# Antibody Fv mutations against a Citrobacter freundii phage-like protein

The target was a phage-like protein from Citrobacter freundii, possibly one domain of it: MPELLRELKWSPDGCIVESIPAGVYSDGELPARAEKIATELGIIQFDGGDVHVAAEPTPEPEPPKTKREKTK

Starting Fv, numbered sequentially along each chain: VH: EVKLVESGGGLVQPGGSRKLSCAASGFTLNDYFMAWVRQAPGKGPEWVAFILKDLPLTYYADTVTGRFTISRENAKNTLYLEMSSLRSEDTAMYYCARRGPMDEDARVFDYWGQGTSVTVSS VL: DVVMTQTPLSLPVSLGDQASISCRSSQSLLDRNGDQLLHWYLQKPGQSPKLLIYKASNRFSGVPDRFSGSGSGTDFTLKISRVEAEDLGVYFCSQGLQLPRTFGGGTKLEIK

The two are predicted to dock like this:
Amino acid sequence: MPELLRELKWSPDGCIVESIPAGVYSDGELPARAEKIATELGIIQFDGGDVHVAAEPTPEPEPPKTKREKTK
Amino acid sequence: EVKLVESGGGLVQPGGSRKLSCAASGFTLNDYFMAWVRQAPGKGPEWVAFILKDLPLTYYADTVTGRFTISRENAKNTLYLEMSSLRSEDTAMYYCARRGPMDEDARVFDYWGQGTSVTVSS
Amino acid sequence: DVVMTQTPLSLPVSLGDQASISCRSSQSLLDRNGDQLLHWYLQKPGQSPKLLIYKASNRFSGVPDRFSGSGSGTDFTLKISRVEAEDLGVYFCSQGLQLPRTFGGGTKLEIK
């Protein structure tokens, strides 16, 4: 179960900035690009052993409550 | 050749403001996570702020949140740090740094500028 | 925050000596890809830090092969096989796993 240690600011479409709150999420619940950015920043951690690879999310779960921001 | 050159430091009064610049050459700023990192005299470096590649999404150390703003101007290939409400503990050499190498996901500061000194003193 | 602890604080050497610097982290620096996100920098007198070693053991471009890094988890070592005058300065370790990025307090390599 991934945990965001801080709020993640990211853009799903390259235009609108959204926020994913800090907290614990189910495997596959976070969008893959959001997880990658959070990993690169160092604001996400995972429970031991199992890697995200076992969850192949064809449908991604809706992220938890997010705030929209305009990028321009 | 990758080069980063900081400017805009100097002596400032407590509560004052300063805007630092970092001119980049040899690469495109927008293609990299960029950081400001500071180093107080006799101390190890301290990360201050990140700005992500592509979009201007920003993250700050708790010690500067609400007082400092990192930004970039892509047309000038220049990174900025706006500092306000300066305190004596903000006294440091301020470096801009590039996160790289991009293709290895190393999450390391591979190039640093020479720094610009900020002294906050009564 | 991940705390980085370096020993020794000062390391006096003669030119040509071997040198060994220790860095310990308050938690494992192993990431999901199996990389050890521990990095080493050298700050020569009057200069900014320069990257030497990334991911525990990889030499950055232009770094001589007398520098080597090793270790895993929480315990890491930088070794210099034959110290040269250009190697003098302060060495810092740093972790790239978590925000805030954190650095050790430094090890000063200096002439006896």

All structures and outcomes were computed, and none was measured experimentally.

## Heavy-chain L57H + R99S

Heavy-chain L57 in CDR-H2 lay against target K9, W10 and V17, while R99 in CDR-H3 grazed target E40. The predicted binding call was essentially no change, so the start remained the running best. The pose shifted, and H57 kept leucine's contacts while adding a hydrogen bond to target S11, apparently without net benefit.

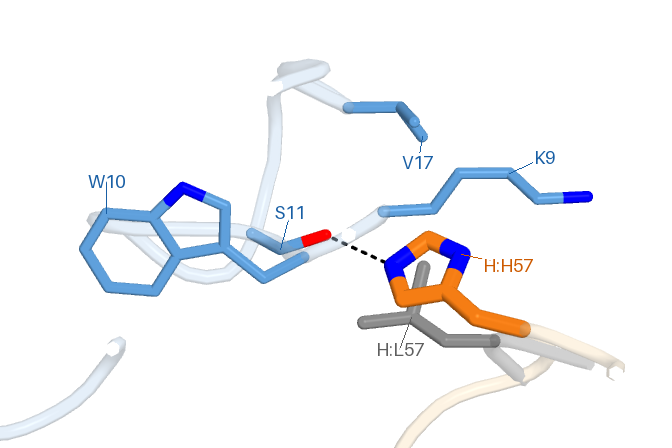
Heavy-chain L57H, with the old side chain gray, the new one orange, and target K9, W10, S11 and V17 blue. Here and below, any dashes link polar atoms that lie close in one sampled model; only those that persist from model to model count as bonds in the text.

## Heavy-chain F33W

Heavy-chain F33 in CDR-H1 rested on target E40 and L41. Predicted binding by F33W surpassed that of the running best, and the mutation was kept. Tryptophan touched the same residues, perhaps covering them better with its larger ring. Target L41 gained packing from light-chain L99 and lost it from heavy-chain L52.

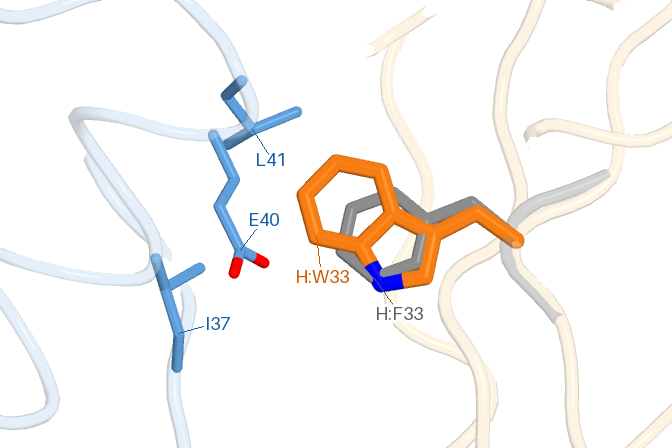
Heavy-chain F33W beside target I37, E40 and L41, with the old binder laid onto the new pose.

## Heavy-chain Y59W

Heavy-chain Y59 in CDR-H2 hydrogen-bonded to the target K9 backbone and touched target L41. Taken on its own, Y59W appeared to disfavor modelled binding and was dropped. Tryptophan reached target E7, L8, L41 and I43 but lost the hydrogen bond, suggesting that broader contact could not replace the tyrosine hydroxyl.

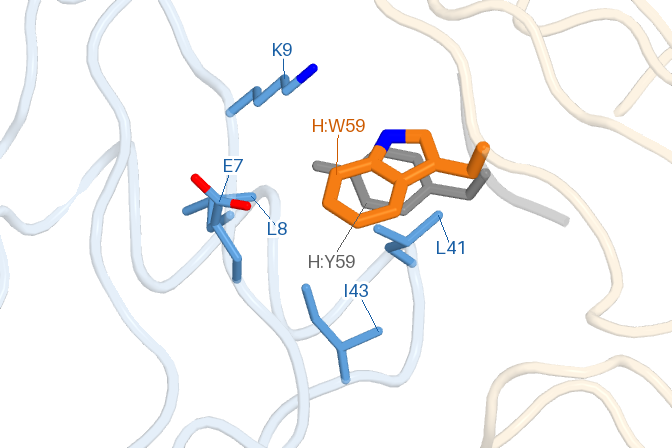
Heavy-chain Y59W among target E7, L8, K9, L41 and I43.

## Heavy-chain L57E + light-chain L30R + R32F + Q98Y

Heavy-chain L57 contacted target K9, W10 and V17. In light-chain CDR-L1, L30 had no stable contact and R32 leaned on target F46, while Q98 in CDR-L3 brushed target L5, L41, G42 and Q45. With these mutations, predicted binding worsened sharply, and none was kept.

E57 retained its neighbors and Y98 met target L5, but F32 left target F46 and heavy-chain L55 left target G14. The lost packing, or a carboxylate beside hydrophobic residues, may have been responsible.

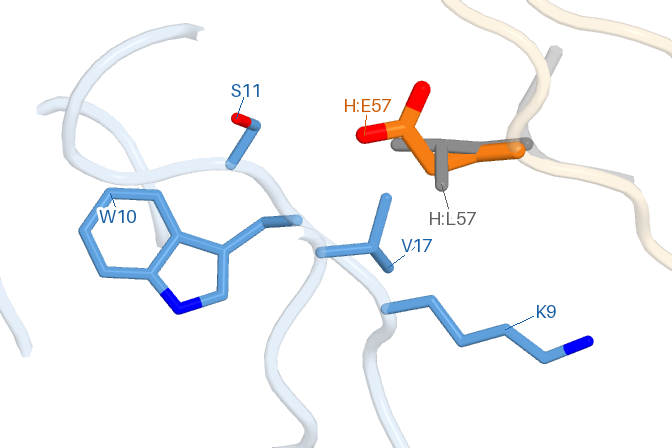
Heavy-chain L57E with target K9, W10, S11 and V17.

## Heavy-chain W33F + light-chain Q36N

Heavy-chain W33 covered target E40 and L41, whereas light-chain Q36 in CDR-L1 had no lasting contact. The model estimated that W33F + Q36N diminished binding, so the running best stood. F33 touched the same pair and N36 remained unengaged, but heavy-chain R99 traded its salt bridge with target E40 for a backbone hydrogen bond. The result fit the earlier preference for the larger ring.

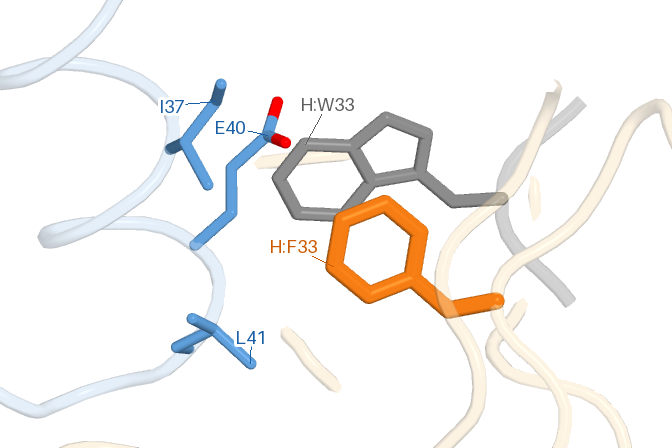
Heavy-chain W33F near target I37, E40 and L41.

## Heavy-chain L52V + L55S + Y59K + light-chain L99G

In heavy-chain CDR-H2, L52 grazed target I37, L55 touched target G14, and Y59 engaged target K9 and L41. Light-chain L99 in CDR-L3 nestled against target R6, L41 and I43 and paired backbones with target G42. Predicted affinity was flagged as far lower, and the mutant was discarded. No reliable pose emerged, plausibly because so much nonpolar surface was removed at once.

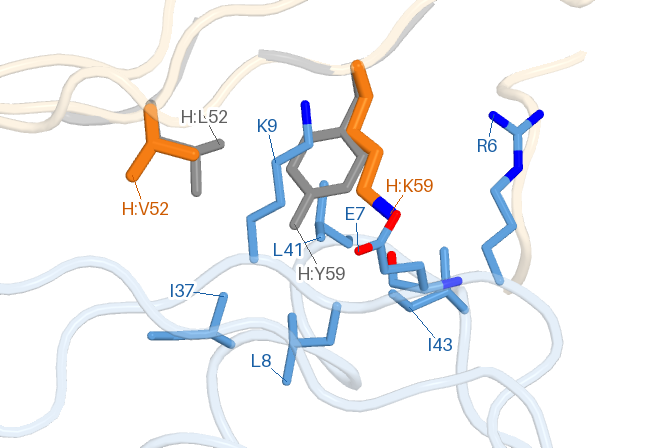
Heavy-chain Y59K + L52V laid onto the earlier pose, with target residues including K9, I37 and L41.

## Heavy-chain R99L

Heavy-chain R99 formed a salt bridge with target E40. The computed binding call for R99L was about even, and arginine stayed. Leucine made no stable contact, so the bridge probably contributed little, perhaps because desolvating the charges offset their attraction.

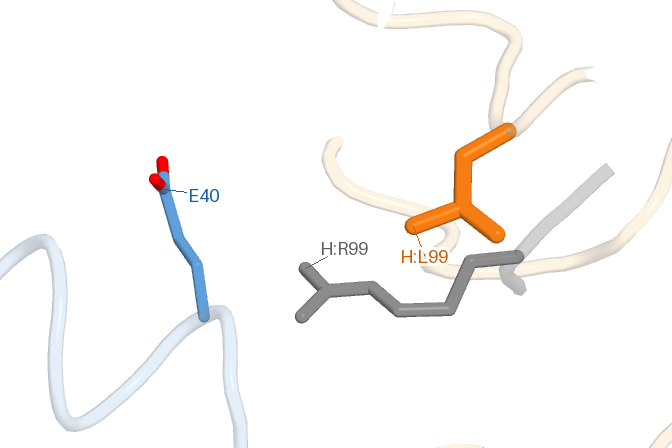
Heavy-chain R99L and target E40.

## Heavy-chain L57V + light-chain Q98R

Heavy-chain L57 still touched target K9, W10 and V17, and light-chain Q98 only skimmed the target. Modelled binding by L57V + Q98R exceeded that of the running best, and both were carried forward.

V57 gave up target W10, while heavy-chain Y59 gained packing against target K9. R98 lay along target L5 and hydrogen-bonded to the target I44 backbone. Arginine's reach may explain the gain, although neither mutation was tested alone.

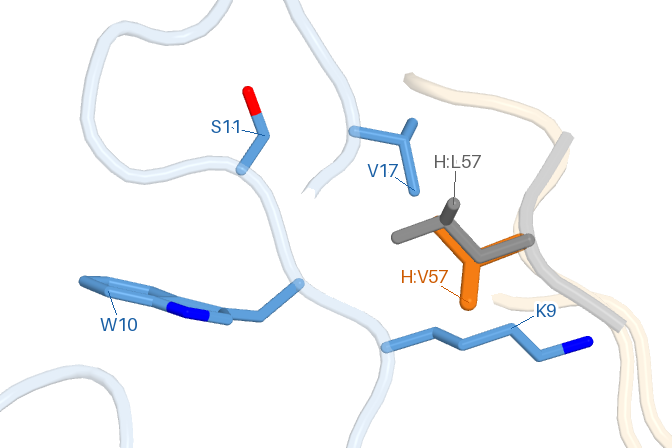
Heavy-chain L57V with target K9, W10, S11 and V17.

## Heavy-chain R107Y + light-chain L30T + R32E + N33F

Heavy-chain R107 in CDR-H3 touched target T39 and E40 and hydrogen-bonded to the T39 backbone. Of the light-chain CDR-L1 residues, only R32 held a contact, with target F46. Taken together, the mutations appeared to strongly disfavor predicted binding and were dropped. The complex could not be placed with confidence, leaving no contacts to explain the loss.

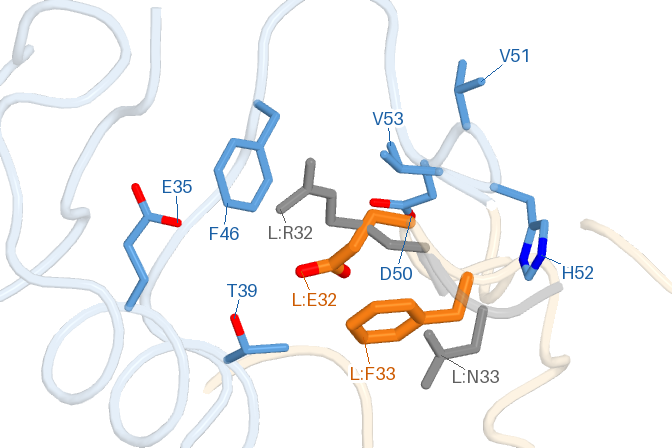
Light-chain N33F + R32E laid onto the earlier pose, with target residues including T39, F46 and H52.

## Heavy-chain L55I + E104I + R107Q + light-chain N33D

Heavy-chain L55 sat against target S11 and G14. In CDR-H3, E104 grazed target E40 and R107 engaged target T39 and E40, while light-chain N33 had no steady partner. Here predicted binding improved, and the mutant became the running best.

I55 kept its contacts, Q107 kept only target E40, and I104 and D33 made no stable ones. Light-chain L99 gained a backbone hydrogen bond with target L41. That bond, or removing a negative charge near target E40, could have helped, but no single mutation could be credited.

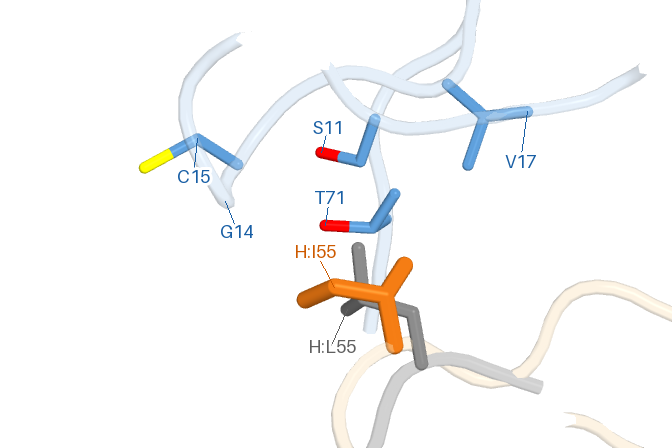
Heavy-chain L55I with target residues including S11, G14 and V17.

## Heavy-chain L52W + I55H

Heavy-chain L52 lightly touched target I37 and L41, and I55 met target S11 and G14. The model estimated that L52W + I55H greatly diminished binding, and neither was kept.

H55 held its contacts, and W52 pressed against target W10, S11 and I37 in a shifted pose. Heavy-chain W33 lost target E40, and light-chain L99 lost its bond to target L41. The bulky indole may have displaced the binder.

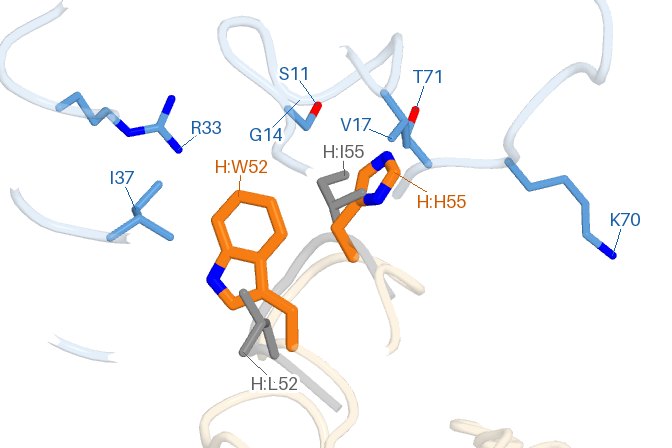
Heavy-chain I55H + L52W with target residues including S11, G14 and I37.

## Heavy-chain V57L + Y59I + light-chain R32T + L97H

Heavy-chain V57 touched target K9 and V17, and Y59 engaged target K9 and L41. Light-chain R32 rested on target F46, and L97 in CDR-L3 brushed target G42. Predicted affinity fell steeply, leaving the running best in place.

L57 regained target W10, but I59 could not supply tyrosine's hydrogen bond and T32 scarcely reached target F46. The pose moved, breaking backbone bonds from heavy-chain T58 to target K9 and from light-chain L99 to target L41. These losses apparently outweighed a new salt bridge between heavy-chain D62 and target R6.

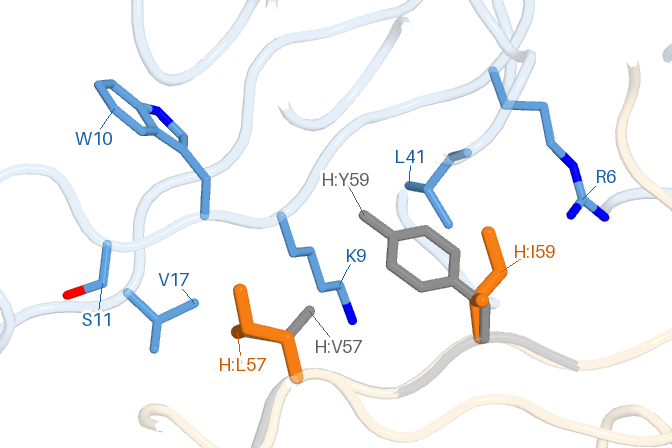
Heavy-chain V57L + Y59I near target R6, K9, W10, V17 and L41, with the old binder laid onto the new pose.

## Heavy-chain T58A + A106I

Heavy-chain T58 in CDR-H2 hydrogen-bonded through its backbone to target K9, while A106 in CDR-H3 had no stable contact. The predicted binding call was a loss, and both mutations were dropped. Neither new residue engaged the target, and light-chain L99 lost its bond to target L41. Because alanine retains the backbone groups, the missing K9 bond probably reflected the accompanying shift in pose.

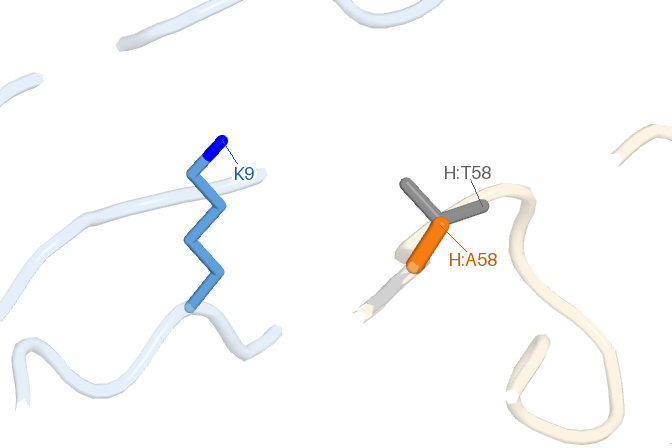
Heavy-chain T58A and target K9.

## Heavy-chain F50T + light-chain L97E

Heavy-chain F50 in CDR-H2 grazed target L41, and light-chain L97 grazed target G42. Predicted binding by this mutant trailed far behind the running best, which was retained. T50 lost contact, E97 stayed marginal, and the pose shifted, again breaking the bond between light-chain L99 and target L41. The original hydrophobic residues may have supported the binding loops.

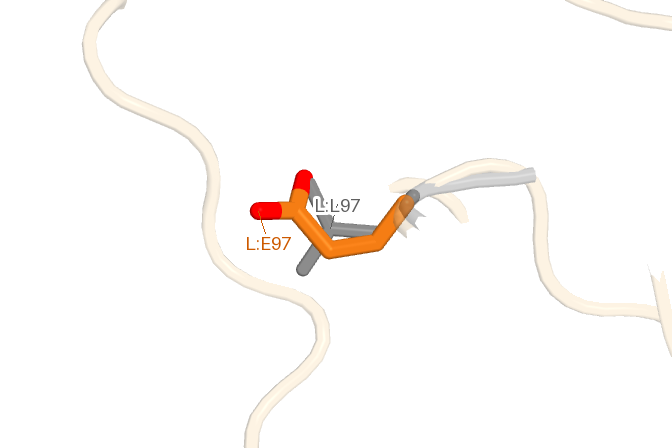
Light-chain L97E, with no target residue close enough to draw.

## Heavy-chain L52G + light-chain R32D

Heavy-chain L52 bordered target I37 and L41, and light-chain R32 lay against target F46. As a pair, the mutations appeared to heavily disfavor modelled binding and were rejected. No dependable pose was found. Glycine may have loosened CDR-H2, and aspartate would be a poor substitute for arginine against an aromatic ring.

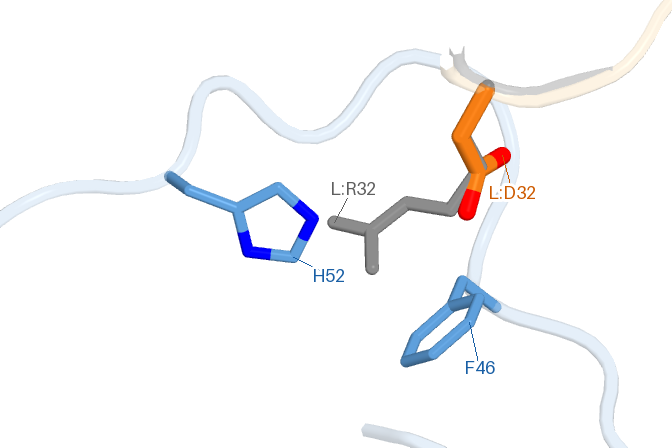
Light-chain R32D laid onto the earlier pose beside target F46 and H52.

## The final design

The overall best carried heavy-chain F33W + L55I + L57V + E104I + R107Q and light-chain N33D + Q98R. It had a confidently modelled interface and was predicted to bind far better than the start.

Final sequence: VH: EVKLVESGGGLVQPGGSRKLSCAASGFTLNDYWMAWVRQAPGKGPEWVAFILKDIPVTYYADTVTGRFTISRENAKNTLYLEMSSLRSEDTAMYYCARRGPMDIDAQVFDYWGQGTSVTVSS VL: DVVMTQTPLSLPVSLGDQASISCRSSQSLLDRDGDQLLHWYLQKPGQSPKLLIYKASNRFSGVPDRFSGSGSGTDFTLKISRVEAEDLGVYFCSQGLRLPRTFGGGTKLEIK

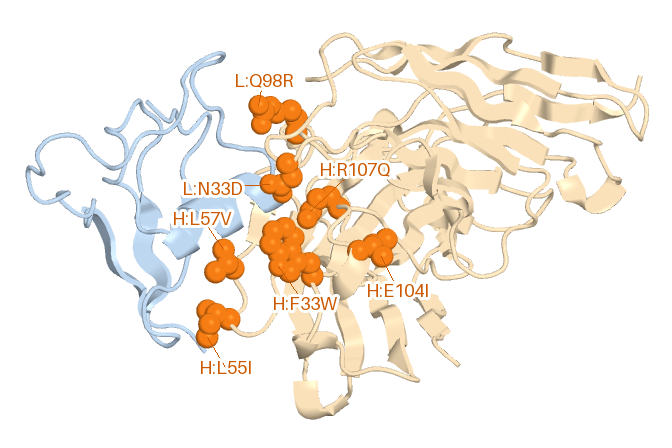
The final complex, with the target pale blue, the binder pale orange and side chains differing from the start as orange spheres.

## What the predictions favor

The predictions favored enclosing target E40 through I44 with nonpolar packing and hydrogen bonds to its backbone. Heavy-chain W33, the only isolated gain, placed a large ring over target E40 and L41. Light-chain L99 supplied both packing and backbone pairing, while light-chain R98 and the unvaried R101 offered long hydrogen-bond donors.

Around target K9, the favored heavy-chain residues were Y59 with its hydroxyl, T58, and the branched aliphatics I55 and V57. Light-chain R32 was favored against target F46, though it was only ever replaced alongside other mutations. The heavy-chain R99 salt bridge appeared dispensable.

The predictions argued against replacing heavy-chain Y59 and, on evidence from combined mutations, against drastic size changes at heavy-chain L52 or polar residues at heavy-chain F50 and light-chain L97. New contacts did not compensate in mutants that lost the hydrogen bonds to target K9 or L41.